User: The target is a bacterial DUF6980 domain-containing protein: MTDFCCDQMAYDLNQICDMHPDRGDCPDALIARVNGGYGIMIHDGGSSVTTIAFCPWCGTKLPTADISD

The starting antibody Fv, numbered sequentially along each chain, is: VH: QVQLVQSGAEVKKPGASVKVSCKASGYTFTSYPMNWVRQAPRQGLEWMGMILPFKGFWLYAQKFKDRVTMTRDTSTSTVYMELSSLRSEDTAVYYCARLYDKYAMNGRDYWGQGTLVTVSS VL: DIVMTQTPLSLSVTPGQPASISCRSSESLLDFDGDNDLYWYLHKPGQPPQLLIYLASNRASGVPDRFSGSGSGTDFTLKISRVEAEDVGVYYCMQDKKTPFTFGGGTKVEIK

Advisor: All structures and binding effects here are computed, and none has been tested experimentally.

User: What comes of changing VH phenylalanine 54 to threonine and VL phenylalanine 32 to aspartate?

Advisor: The pair is predicted to weaken binding, so the starting design remains the parent. VH Phe54 lies against target Asp7, Gln8 and Tyr11, while VL Phe32 covers target Gly24, Met41 and Ser47. The candidate has no reliable pose. Losing aromatic packing is a plausible cause, but the replacements cannot be judged separately.

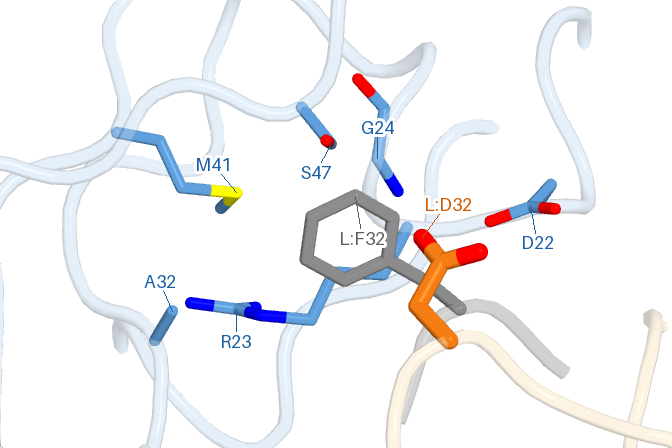
VL phenylalanine 32 to aspartate is overlaid on the parent's pose, with the old side chain gray, the new orange, and target residues including Gly24, Met41 and Ser47 blue. The close-ups each come from a single predicted structure, whose polar contacts are dashed; only those that persist from model to model count as bonds in the text.

User: What about VH serine 31 to tyrosine?

Advisor: Predicted affinity increases, and this becomes the parent. In CDR-H1, serine touches target Phe4 and hydrogen-bonds to Asp7. Tyrosine gives up that bond but spreads across target Asp3, Phe4, Cys6, Asp7 and Ala10, adding a backbone hydrogen bond with Asn14. The ring probably fills space that serine leaves empty.

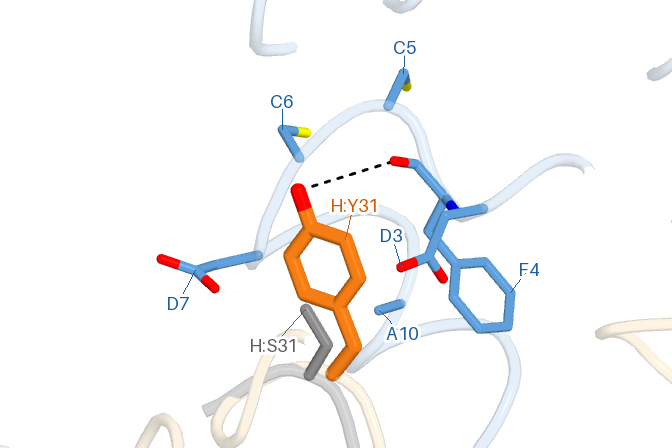
VH serine 31 to tyrosine is shown with target Phe4, Cys6, Asp7 and Ala10.

User: And VH aspartate 101 to tyrosine?

Advisor: Computed binding goes down sharply, and the parent stays. This CDR-H3 aspartate hydrogen-bonds to target Asn14. With tyrosine, no dependable complex emerges, perhaps because a bulky ring cannot fit a site suited to a short polar group.

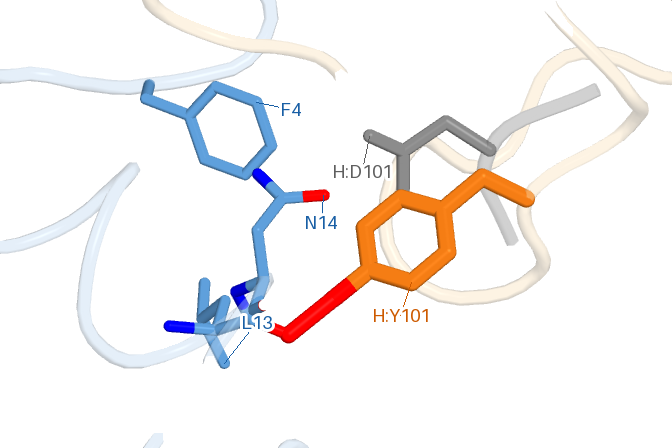
VH aspartate 101 to tyrosine appears beside target Phe4, Leu13 and Asn14.

User: How about VH methionine 105 to aspartate with VH asparagine 106 to leucine?

Advisor: Predicted affinity is about the same, and neither is kept. VH Met105 only grazes target Arg33, and aspartate finds no lasting partner. VH position 106 rests on target Met1 with either side chain, so little changes at the interface.

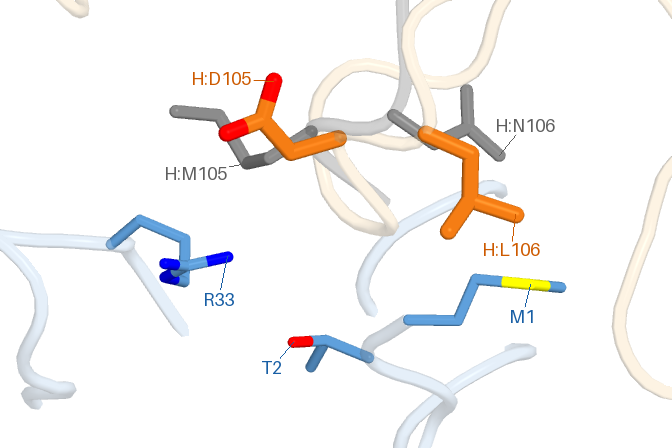
VH methionine 105 to aspartate and asparagine 106 to leucine appear with target Met1, Thr2 and Arg33.

User: What happens with VH tyrosine 31 to leucine and VH phenylalanine 57 to leucine?

Advisor: This candidate is expected to be a weaker binder and is set aside. VH Leu31 reaches only target Asp7 and Ala10 and loses the bond with Asn14. VH Leu57 keeps target Tyr11 and adds Ile16, but VL Thr99 and Phe101 lose their hold on that isoleucine. Either set of losses could contribute.

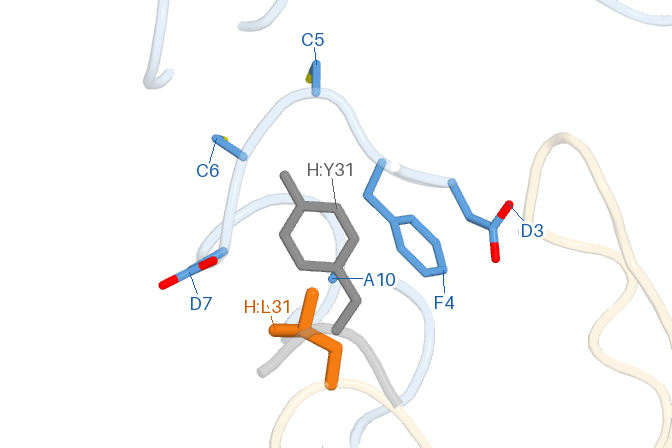
VH tyrosine 31 to leucine is shown with target Phe4, Asp7 and Ala10.

User: And VH tyrosine 31 to arginine with VH proline 33 to glutamine?

Advisor: Computed binding holds roughly level, so the parent stands. VH Arg31 preserves much of tyrosine's packing and forms salt bridges with target Asp3 and Asp7, suggesting that a long, positive side chain suits this acidic patch. VH Gln33 exchanges proline's packing against target Asn14 for a hydrogen bond to its backbone.

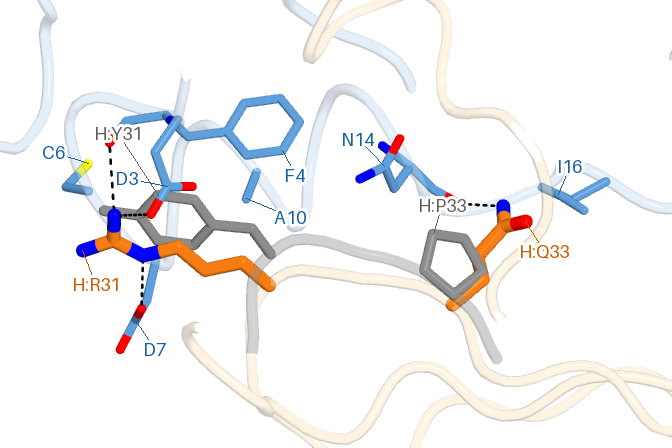
VH tyrosine 31 to arginine and proline 33 to glutamine appear with target Asp3, Asp7 and Asn14.

User: What does VH proline 33 to tyrosine do?

Advisor: It is predicted to weaken binding greatly and is dropped. Proline sits against target Asn14, whereas the tyrosine candidate cannot be placed with confidence. Since glutamine is tolerated in the previous pair, the trouble may be the large, rigid ring.

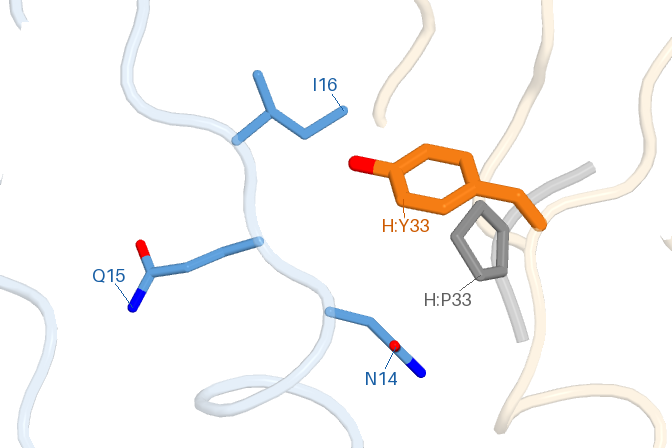
VH proline 33 to tyrosine is shown with target Asn14, Gln15 and Ile16.

User: What about VL phenylalanine 32 to threonine?

Advisor: Predicted affinity decreases, so phenylalanine stays. Its CDR-L1 ring rests on target loop residues Gly24 and Ser47, while threonine merely brushes target Asp22. The smaller side chain seems unable to span the gap.

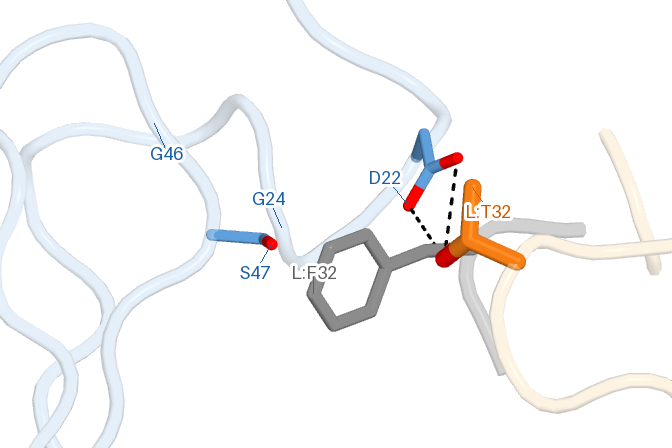
VL phenylalanine 32 to threonine appears with target Asp22, Gly24 and Ser47.

User: And VH phenylalanine 57 to lysine with VH tryptophan 58 to threonine?

Advisor: Computed binding goes up, and both CDR-H2 replacements enter the parent. VH Lys57 still lies along target Tyr11 and adds hydrogen bonds to Gln15 and the Ile16 backbone. A hydrocarbon stem with a polar tip plausibly suits this mixed surface. VH position 58 has no stable target contact before or after, though it could contribute indirectly.

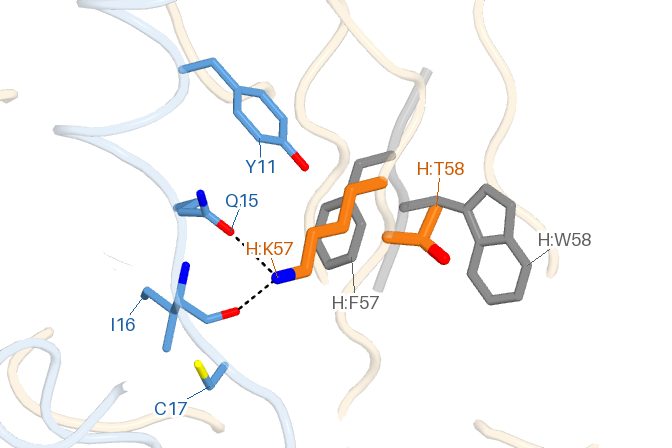
VH phenylalanine 57 to lysine and tryptophan 58 to threonine appear with target Tyr11, Gln15 and Ile16.

User: How do VH threonine 30 to histidine and VH lysine 55 to tyrosine fare?

Advisor: Predicted affinity barely moves, and neither is adopted. The hydrogen bonds from VH Thr30 to target Asp7 and VH Lys55 to target Gln8 disappear, although VH Tyr55 still meets target Tyr11. A new bond from VH Tyr31 to target Asp7 may partly compensate.

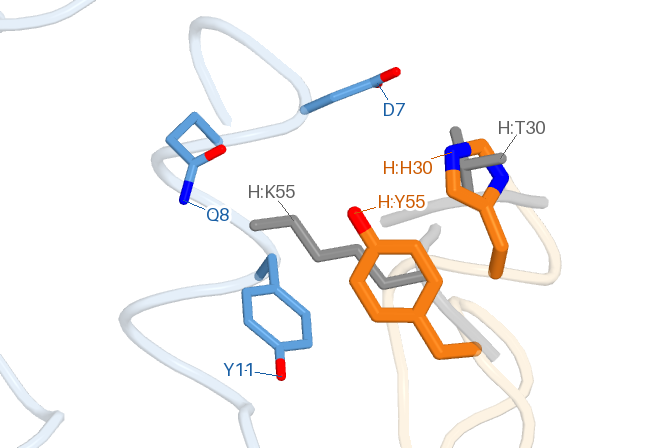
VH threonine 30 to histidine and lysine 55 to tyrosine appear with target Asp7, Gln8 and Tyr11.

User: What about VH tyrosine 31 to threonine with VH tyrosine 103 to leucine?

Advisor: This is expected to be a much weaker binder, leaving the parent in place. Both tyrosines touch target Phe4, and VH Tyr103 also meets target Leu13 and Arg33. Removing both rings may undo that packing, but there is no trustworthy pose to confirm it.

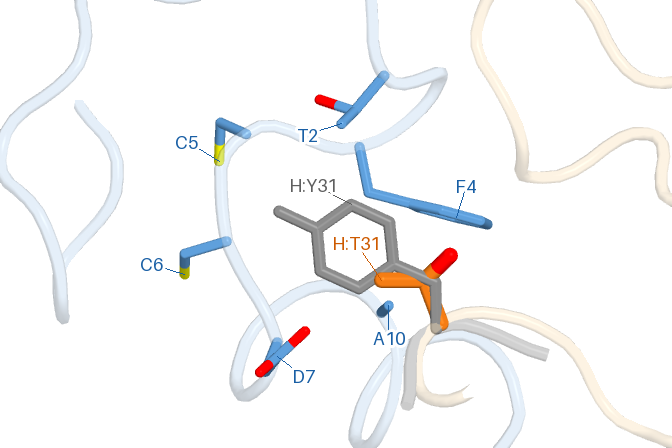
VH tyrosine 31 to threonine is shown with target Phe4, Cys6, Asp7 and Ala10.

User: And VL lysine 97 to arginine?

Advisor: Computed binding is essentially unchanged, so lysine remains. Either CDR-L3 side chain forms a salt bridge with target Asp22, consistent with their shared positive charge.

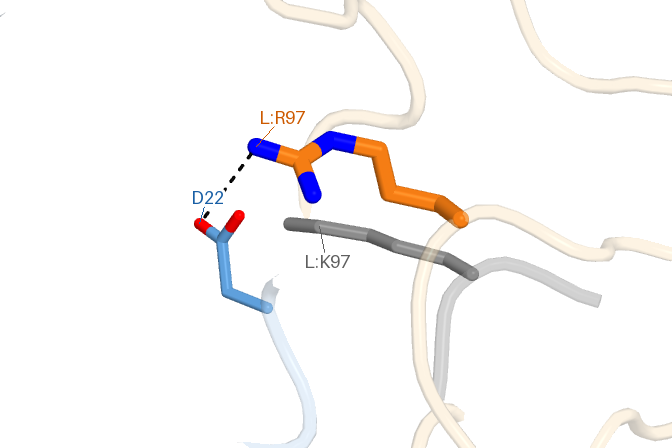
VL lysine 97 to arginine appears beside target Asp22.

User: What follows from VH methionine 105 to proline and VL threonine 99 to isoleucine?

Advisor: Together they are predicted to strengthen binding, and both join the parent. VL Ile99 keeps threonine's contact with target Ile16 and may offer a better hydrophobic match. VH position 105 goes from grazing target Arg33 to grazing Met1, while VH Asp101 gains packing against target Phe4. Proline might steady CDR-H3, but neither replacement can be credited alone.

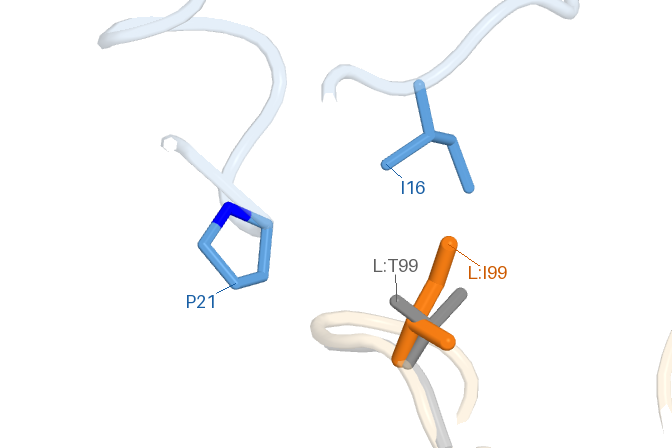
VL threonine 99 to isoleucine is shown with target Ile16 and Pro21.

User: How about VH leucine 59 to aspartate with VL lysine 98 to valine?

Advisor: Predicted affinity stays about level, and the parent is retained. VH Asp59 gives up leucine's contact with target Ile16 and approaches the similarly charged target Asp18, while VH Lys57 loses its bond to target Gln15. VL Val98 touches target Pro21 as lysine does. These contacts look unfavorable overall and do not explain the result.

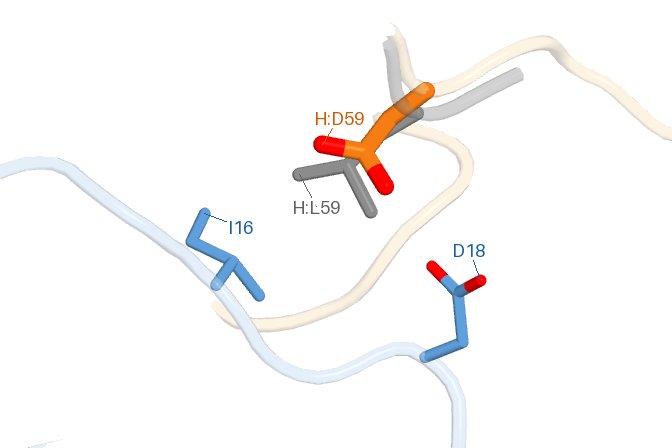
VH leucine 59 to aspartate appears with target Ile16 and Asp18.

User: And VH tyrosine 31 to leucine with VL phenylalanine 32 to asparagine?

Advisor: Computed binding goes down, so neither is carried forward. VH Leu31 keeps some packing but loses target Asp3, Cys6 and the bond with Asn14. VL Phe32 covers target Gly24, Ala32, Met41, Ser47 and Val49, whereas asparagine only skims Gly24. Reduced coverage of both patches is a likely explanation.

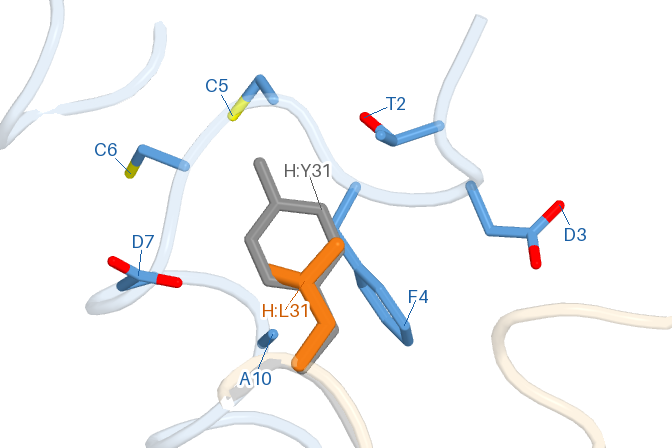
VH tyrosine 31 to leucine is shown with target Thr2, Phe4, Asp7 and Ala10.

User: What about VH tyrosine 31 to arginine with VH leucine 52 to phenylalanine?

Advisor: Predicted affinity decreases, and the parent stands. VH Arg31 again pairs with target Asp3 and Asp7, but this time lacks the backbone hydrogen bond with Asn14. VH Phe52 meets target Tyr11, Asn14 and Gln15, just as leucine does. Its extra bulk may disturb the fit, though its effect is not isolated.

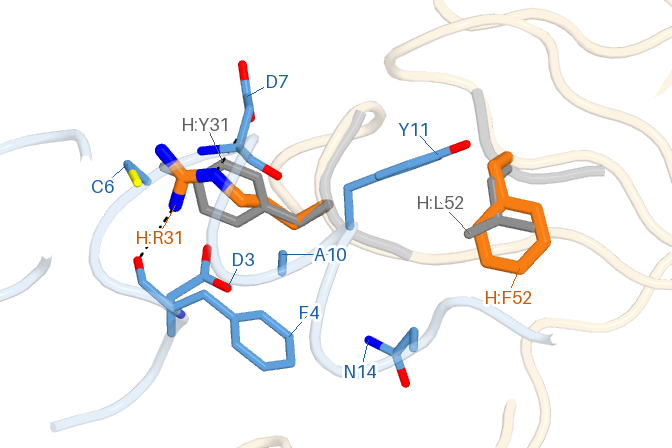
VH tyrosine 31 to arginine and leucine 52 to phenylalanine appear with target Asp3, Asp7, Tyr11 and Asn14.

User: Which candidate is best overall?

Advisor: It combines VH Tyr31, Lys57, Thr58 and Pro105 with VL Ile99. It is expected to be a much stronger binder than the starting design, with moderate confidence in the modeled interface.

Its sequence is: VH: QVQLVQSGAEVKKPGASVKVSCKASGYTFTYYPMNWVRQAPRQGLEWMGMILPFKGKTLYAQKFKDRVTMTRDTSTSTVYMELSSLRSEDTAVYYCARLYDKYAPNGRDYWGQGTLVTVSS VL: DIVMTQTPLSLSVTPGQPASISCRSSESLLDFDGDNDLYWYLHKPGQPPQLLIYLASNRASGVPDRFSGSGSGTDFTLKISRVEAEDVGVYYCMQDKKIPFTFGGGTKVEIK

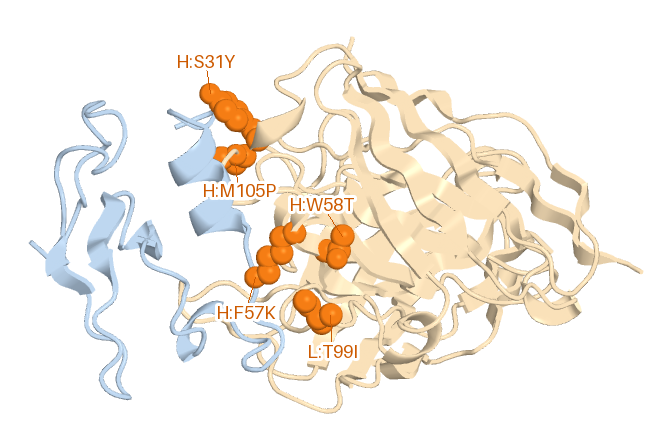
The final complex shows the target in pale blue, the binder in pale orange, and side chains differing from the start as orange spheres.

User: What does this target want from a binder?

Advisor: The predictions favor broad aromatic packing: VH Tyr31 around target Phe4 and Asp7, and VL Phe32 over target Gly24 and Ser47. Arginine may also serve at VH position 31, depending on its neighbors. The rings of VH Phe54 and Tyr103 appear useful too, although that evidence comes from paired replacements.

Near target Asn14, the models prefer compact VH Pro33 and short, polar VH Asp101. Around target Tyr11, Gln15 and Ile16, they favor a long hydrogen-bond donor at VH position 57 and a hydrophobic side chain at VL position 99, accompanied respectively by VH Thr58 and Pro105. They argue against tyrosine at VH positions 33 and 101, small polar residues at VL position 32, and probably shorter side chains at VH position 31.